Q: What are the two sequences?

A: The target is the DUF2384 domain-containing protein of Persicirhabdus sediminis, possibly just one domain of it: MSSATLQQGLAFTLVENIKQKLACTDQEMASALGISLSTYARLKRTPNSSISQISSEKIYRILSAINTAYQTFDSEEDAELWLKYPSAELAGIPAHILLHEPGTTKVIQELRKIQQGVFA

The starting binder is a nanobody, numbered sequentially rather than by an antibody scheme: QVKLQESGGGLVQPGESLTLSCAVSVRVSFPQTLGWYRQAPGKQREMVASIKFYGKTDYLDSVKGRFTVSRDNTKNTVKLQMNSLKPEDTAIYYCNARFSLKRGSADYWGQGTQVTVSS

Predicted starting complex, target first:
């Protein structure tokens, strides 16, 4: 186990899976990762590409919100529907809002409220 | 708290139509199933029609082709169009909202509205 293993970033295929779940554009995902659209395009066409450690940390944060949605609703279909439908409480589409802080935190907090409000 | 209020019930002749409406007191911006149930005297409550947030419907076999459920997510309403009414449709009709979350489900019910089809 070398330090190179600890510095390895996430596979770009994970980023594309997340983009599809959120139904966002390459430009929106590139912005969320803190990279240019041209850098995003290069990663996309490069076999077995990986994103940086800094971009990986942003993906982990986004995944935390997506996983919270999966933990809230009975099915992944319902969770993804919620993420893509406009929310009055959040004043926007959760899938767009969660891409950047403080939006990620706000989406997670709203999901916690849904969990509590239905059973409280 | 989710509150549901039904309206549109009444007394009609066989073959006539009624529209039931249900107002949901809170705007709901997450997945749930809205539906209509009915209960005739001495019988168990039965599902008549349901409609998911994204529009998929399900119906009791005996009302298929006669009843249509619809929802308006912007107005937080669900409606039941009842055509070709028969005396056996006589019942109290209840609006229902079911929230199915990972931790379990919750049901909310309206007070009911009487539908009577004269024999």
């Amino acid at each position: 186990m070398s330090s190179a293993t600890l510095q390895q970033g996430l596979a770009f295929t994970l980023v594309e899976n997340i983009k599809q779940k959120l139904a966002c554009t390459d430009q929106e995902m590139a912005s969320a990762l803190g990279i240019s659209l041209s850098t995003y395009a290069r990663l996309k066409r490069t076999p077995n590409s990986s994103i940086s450690q800094i971009s990986s940390e942003k993906i982990y944060r986004i995944l935390s919100a997506i996983n919270t949605a999966y933990q809230t609703f009975d099915s992944e279909e319902d969770a993804e529907l919620w993420l893509k439908y406009p929310s009055a409480e959040l004043a926007g589409i959760p899938a767009h809002i969660l891409l950047h802080e403080p939006g990620t935190t706000k989406v997670i907090q709203e999901l916690r409220k849904i969990q509590q409000g239905v059973f409280a | 708290q989710v509150k549901l209020q039904e309206s549109g019930g009444g007394l009609v002749q066989p073959g006539e139509s009624l529209t039931l409406s249900c107002a949901v007191s809170v705007r709901v911006s997450f997945p749930q199933t809205l539906g209509w149930y009915r209960q005739a005297p001495g019988k168990q409550r039965e599902m008549v029609a349901s409609i998911k947030f994204y529009g998929k419907t399900d119906y009791l076999d005996s009302v298929k082709g006669r009843f249509t459920v619809s929802r308006d997510n912007t107005k937080n309403t669900v409606k039941l169009q009842m055509n070709s009414l028969k005396p056996e449709d006589t019942a109290i009709y209840y609006c229902n909202a079911r929230f199915s979350l990972k931790r379990g489900s919750a049901d909310y019910w309206g007070q009911g509205t009487q539908v009577t089809v004269s024999s």

Q: Where does it sit?

A: On a mostly helical site. Binder CDR1 and CDR3 meet a hydrophobic patch of target F73, I114, V118 and F119, while CDR2 rests against target L81 and Y85. All structures and outcomes here come from computation, not experiment.

Q: After the replacement L101->Y in CDR3, does predicted binding go down?

A: Yes, it goes down. The leucine nestles among target T72, F73, I114, V118 and F119. With tyrosine the binder cannot be placed reliably, suggesting that a large, polar-tipped ring fits poorly there. The starting design remains the incumbent.

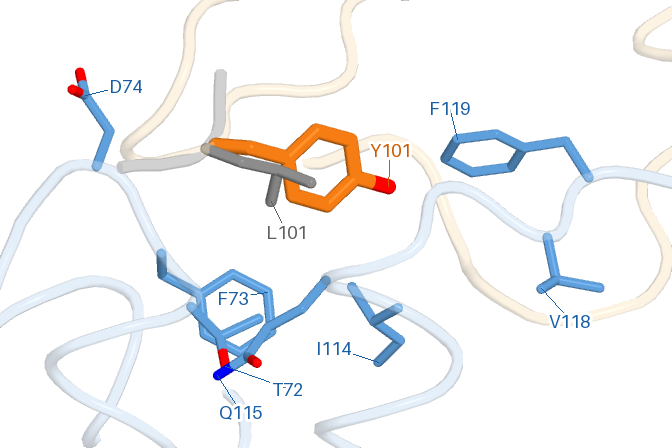
L101->Y among target T72, F73, I114, V118 and F119, with the old side chain gray, the new one orange and target residues blue. Dashes in these pictures mark polar contacts in a single prediction; a bond that most other predictions lack is treated as absent in the text.

Q: Compared with the incumbent, do F99->Y and S100->R in CDR3 improve modelled binding?

A: Yes, it improves, and both are kept. Either ring at 99 lies against target V118. Serine's backbone hydrogen bond to target D74 gives way to a glancing arginine contact, while binder F53 gains target W82 and binder Y54 gains target Y85. That broader CDR2 contact may help, but neither replacement can be credited alone.

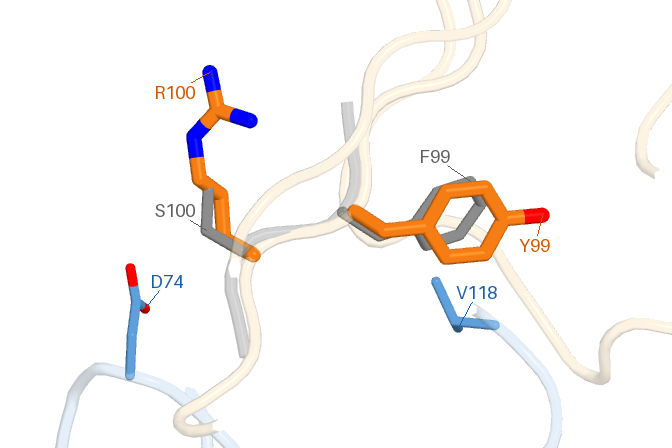
F99->Y and S100->R with target D74 and V118.

Q: Up, down or flat: how does G104->N in CDR3 affect predicted binding?

A: Flat, so the incumbent stays. Asparagine rests on target F119, which glycine only grazes, and binder N73 gains a hydrogen bond to target Y85. Binder Y108 loses its bond to the backbone of target V118, perhaps cancelling the gains.

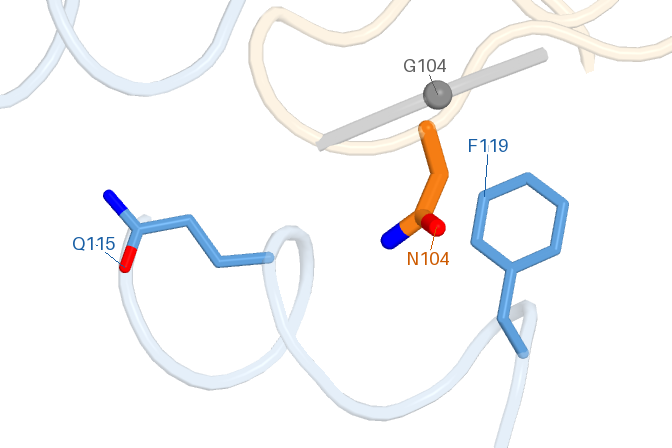
G104->N beside target Q115 and F119.

Q: Is the design with S29->D in CDR1 and G104->A expected to bind more tightly?

A: No, less tightly, and both are dropped. Alanine reaches target F119, but the binder shifts. Serine skims target E89, E110 and I114, whereas aspartate skims W82 and A88. Binder R27 gains a salt bridge to target E110, yet binder F53 leaves target L81 and W82, which may be the larger cost.

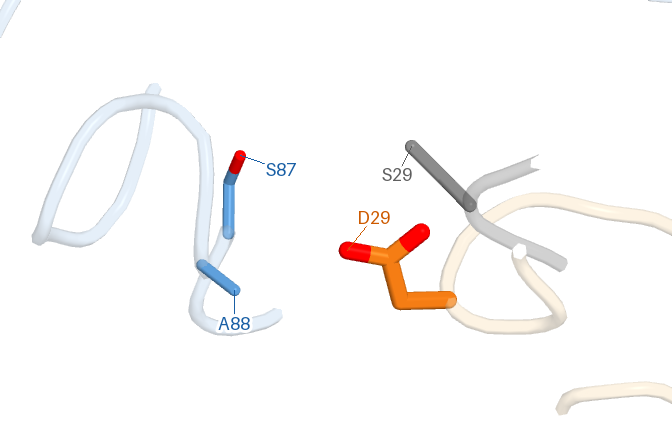
S29->D near target S87 and A88, with the old binder laid onto the new pose.

Q: If we make G55->D in CDR2 and G104->V, do we lose predicted affinity?

A: No, we gain it, and this becomes the incumbent. Glycine 55 has no stable partner, while aspartate lies against target Y85 and hydrogen-bonds to it. Valine covers target V118 and F119, a natural hydrophobic match. The binder also shifts, bringing its R27 and S29 to target E89. Either replacement could be responsible.

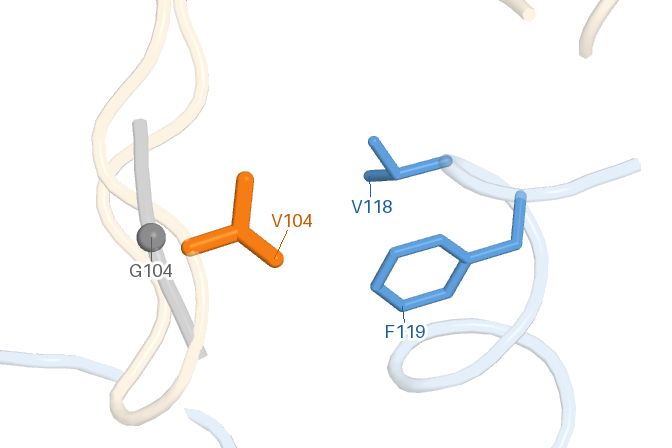
G104->V against target V118 and F119.

Q: True or false: Q32->V in CDR1 would favor binding in the model.

A: False; it is predicted to disfavor binding strongly and is discarded. Glutamine touches target F73, while valine holds no lasting contact, probably being too short. Binder F53 also moves from target D78 and L81 toward F73.

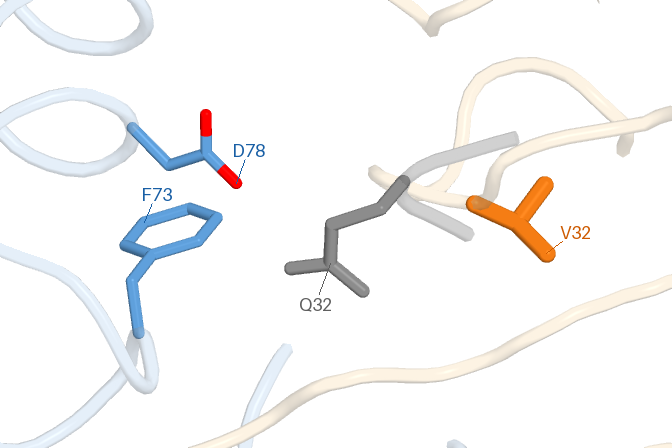
Q32->V near target F73 and D78.

Q: Does computed binding go down after D55->E?

A: Yes, it goes down, so aspartate stays. Glutamate keeps the hydrogen bond to target Y85 but no longer nestles against it, and binder R27 and S29 lose target E89. With the charge unchanged, the extra length seems to be the problem.

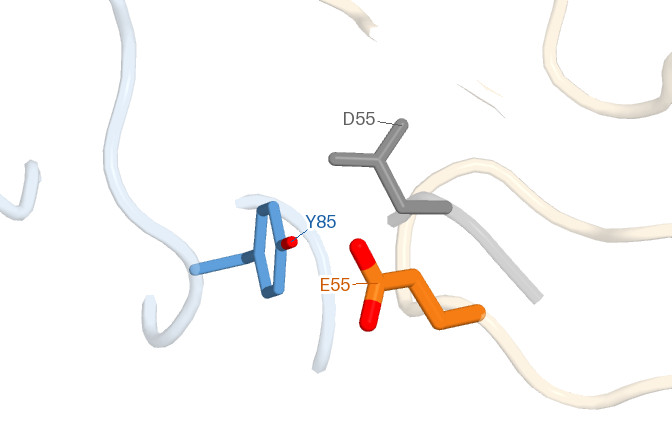
D55->E beside target Y85.

Q: Does combining F30->W in CDR1 with F53->Y in CDR2 improve predicted binding?

A: No, it declines sharply, and neither is kept. F30 lies against target K113, I114 and G117, but tryptophan finds no settled contact. Tyrosine 53 retains target D78, L81 and W82, though the binder shifts and loses target E89. The bulkier ring at 30 is a suspect, but it is not tested alone.

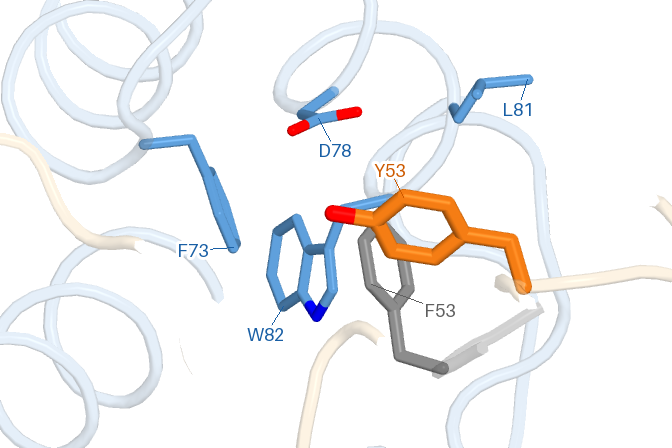
F53->Y among target F73, D78, L81 and W82.

Q: Up, down or flat for modelled binding with F53->V?

A: Far down, so the incumbent holds. Phenylalanine spans target D78, L81 and W82, whereas valine touches only Y85 in a shifted pose. A small branched side chain apparently cannot cover the same helical surface.

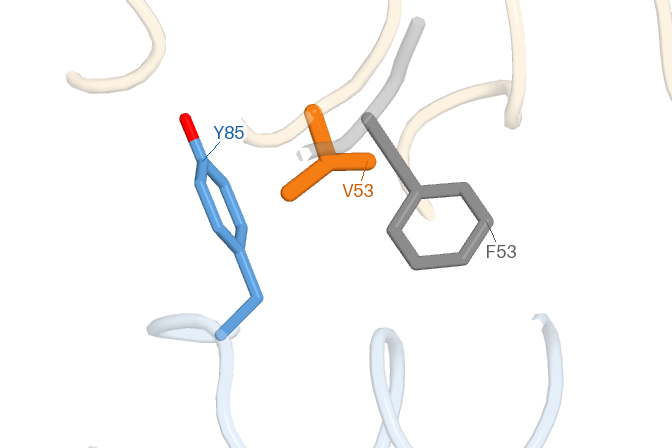
F53->V near target Y85, with the old binder laid onto the new pose.

Q: Is S29->D by itself predicted to bind more tightly than the incumbent?

A: Yes, more tightly, and it is carried forward. The local contacts do not explain why: serine's hydrogen bond to target E89 is lost, and aspartate sits near the like-charged target E110. The benefit may be indirect, since binder F30 gains target V118 and binder Q32 hydrogen-bonds to target D78. Its earlier pairing with G104->A has a different background and pose, so context may matter.

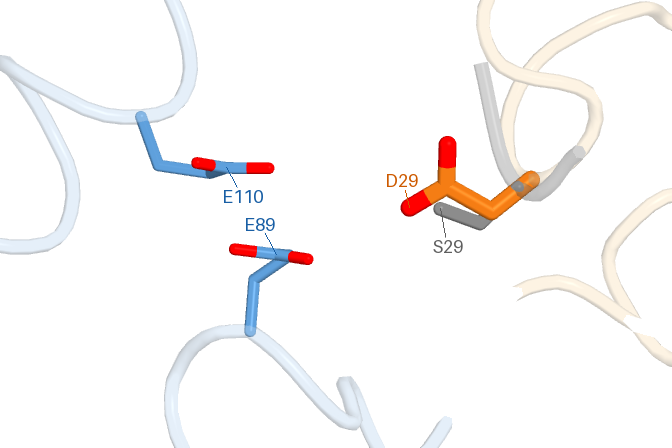
S29->D near target E89 and E110.

Q: Do F53->P and Y54->E in CDR2 cost us predicted affinity?

A: Yes, it falls steeply, and both are rejected. Proline gives up target D78, L81 and W82 and only brushes Y85. Glutamate keeps tyrosine's contact with target Y85 but loses L81. Removing both rings probably leaves this largely hydrophobic surface poorly covered.

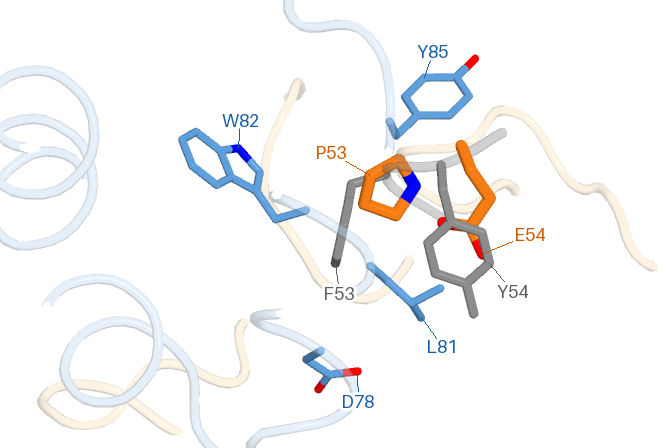
F53->P and Y54->E with target D78, L81, W82 and Y85.

Q: True or false: F53->Y with Y54->F would favor computed binding.

A: False; it is predicted to be much weaker, so the incumbent stands. Tyrosine 53 keeps target D78 and L81 but loses W82. Phenylalanine 54 keeps target L81 and Y85 and adds K84. Binder V2 and Y108 both leave target V118. Moving a hydroxyl may upset the overall fit, though neither replacement is isolated.

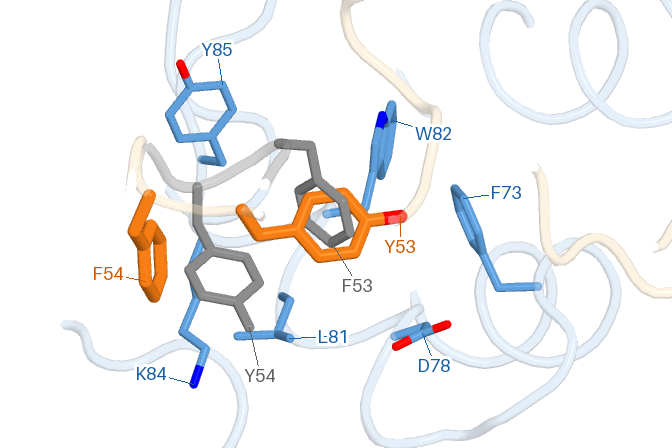
F53->Y and Y54->F with target D78, L81, W82, K84 and Y85, the old binder laid onto the new pose.

Q: After V28->L in CDR1, does predicted binding go down?

A: Yes, a long way, so valine stays. Neither residue has a steady partner on the target, so direct contacts give no explanation. Leucine may reshape the loop: binder F30 loses target G117, while binder P31 gains target F73 and I114.

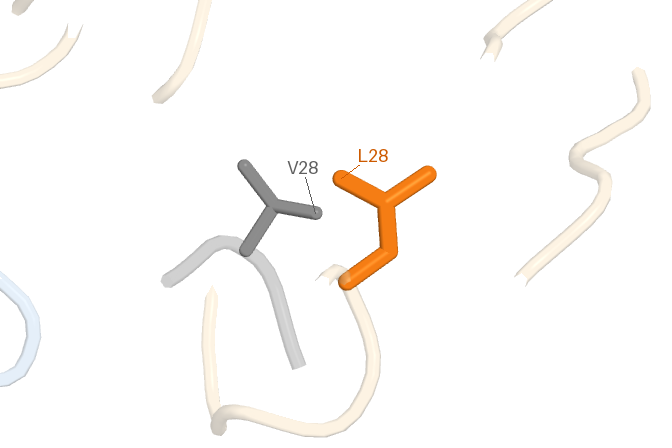
V28->L, with no target residue close enough to be drawn.

Q: Do R100->Y and Y108->E in CDR3 improve modelled binding?

A: No, it declines greatly, and both are dropped. In the incumbent, R100 makes a backbone hydrogen bond with target D74, and Y108 leans on target V118. The new design has no dependable pose. A carboxylate would suit V118 poorly, but either replacement could be the cause.

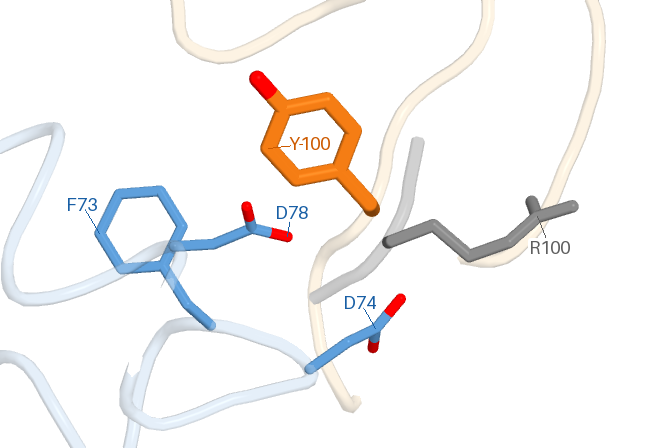
R100->Y near target F73, D74 and D78.

Q: Up, down or flat: what does L101->R do to predicted binding?

A: Far down, so leucine stays. It lies against target T72 and F73, and with arginine the model again cannot settle on a placement. Together with the tyrosine result, this suggests the spot disfavors larger, more polar side chains.

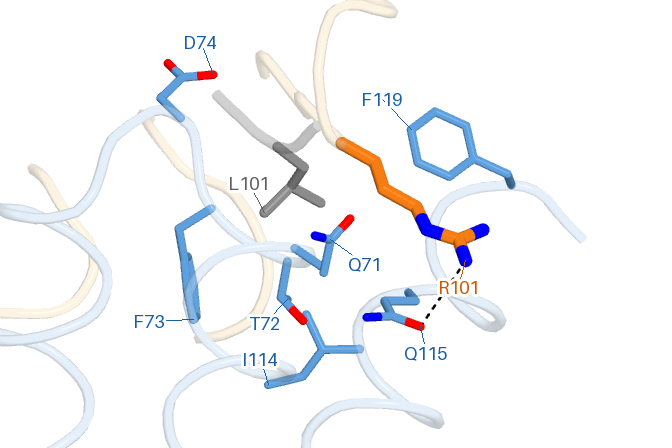
L101->R among target Q71, T72, F73, D74, I114 and F119.

Q: Is the design with R103->T in CDR3 expected to bind more tightly?

A: Yes, more tightly, and it becomes the incumbent. Arginine only grazes target Q115, Q116 and F119. Threonine fits against Q115 and F119 and hydrogen-bonds to the Q115 backbone, so its compact shape and hydroxyl seem to suit the spot. Binder R100 and S105 also gain contacts with target D74.

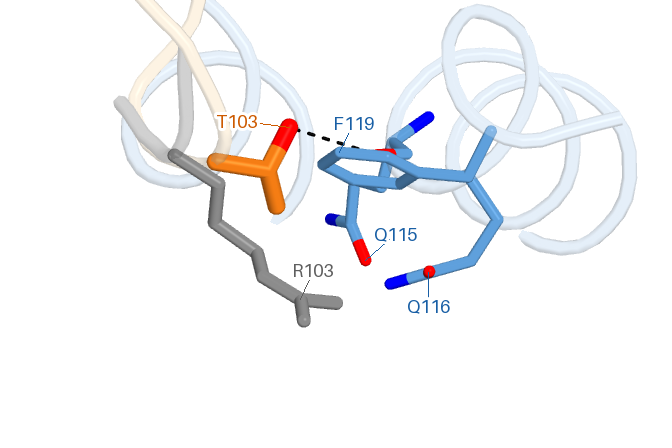
R103->T beside target Q115, Q116 and F119.

Q: Which design is best overall?

A: That one, carrying S29->D, G55->D, F99->Y, S100->R, R103->T and G104->V. It is predicted to bind far better than the start, with a confidently modelled interface. Its sequence is: QVKLQESGGGLVQPGESLTLSCAVSVRVDFPQTLGWYRQAPGKQREMVASIKFYDKTDYLDSVKGRFTVSRDNTKNTVKLQMNSLKPEDTAIYYCNARYRLKTVSADYWGQGTQVTVSS

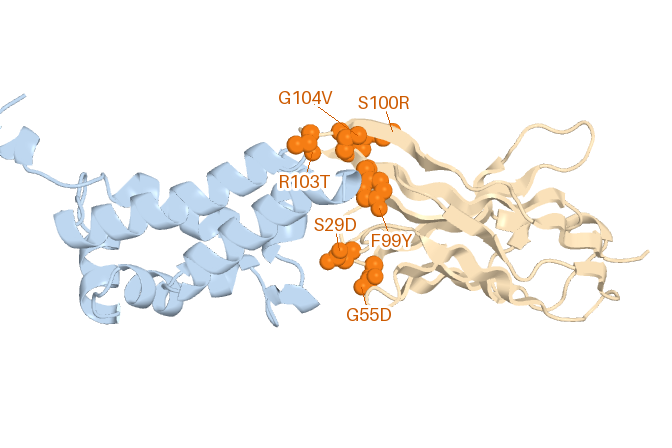
The whole final complex, with the target pale blue, the binder pale orange and side chains that differ from the start as orange spheres.

Q: What does this target want from a binder?

A: The predictions favor hydrophobic cover on two surfaces. Against target L81, W82 and Y85, the best design uses binder F53 and Y54, with a short aspartate at 55 bonding to Y85. On the patch from target F73 to the C-terminal helix, it uses binder F30, L101 and V104, with tyrosines 99 and 108 on target V118.

Polar contacts line the edges. Binder T103 bonds to the backbone of target Q115, binder Q32 reaches target D78, and the backbone of binder R100 and K102 pairs with target D74 and T72. Aspartate at binder 29 helps in this setting despite nearby acids.

The predictions argue against tyrosine or arginine at binder 101, valine at 32, glutamate at 55 and leucine at 28. Every design that replaces binder F53 fares far worse, although only valine is tested alone.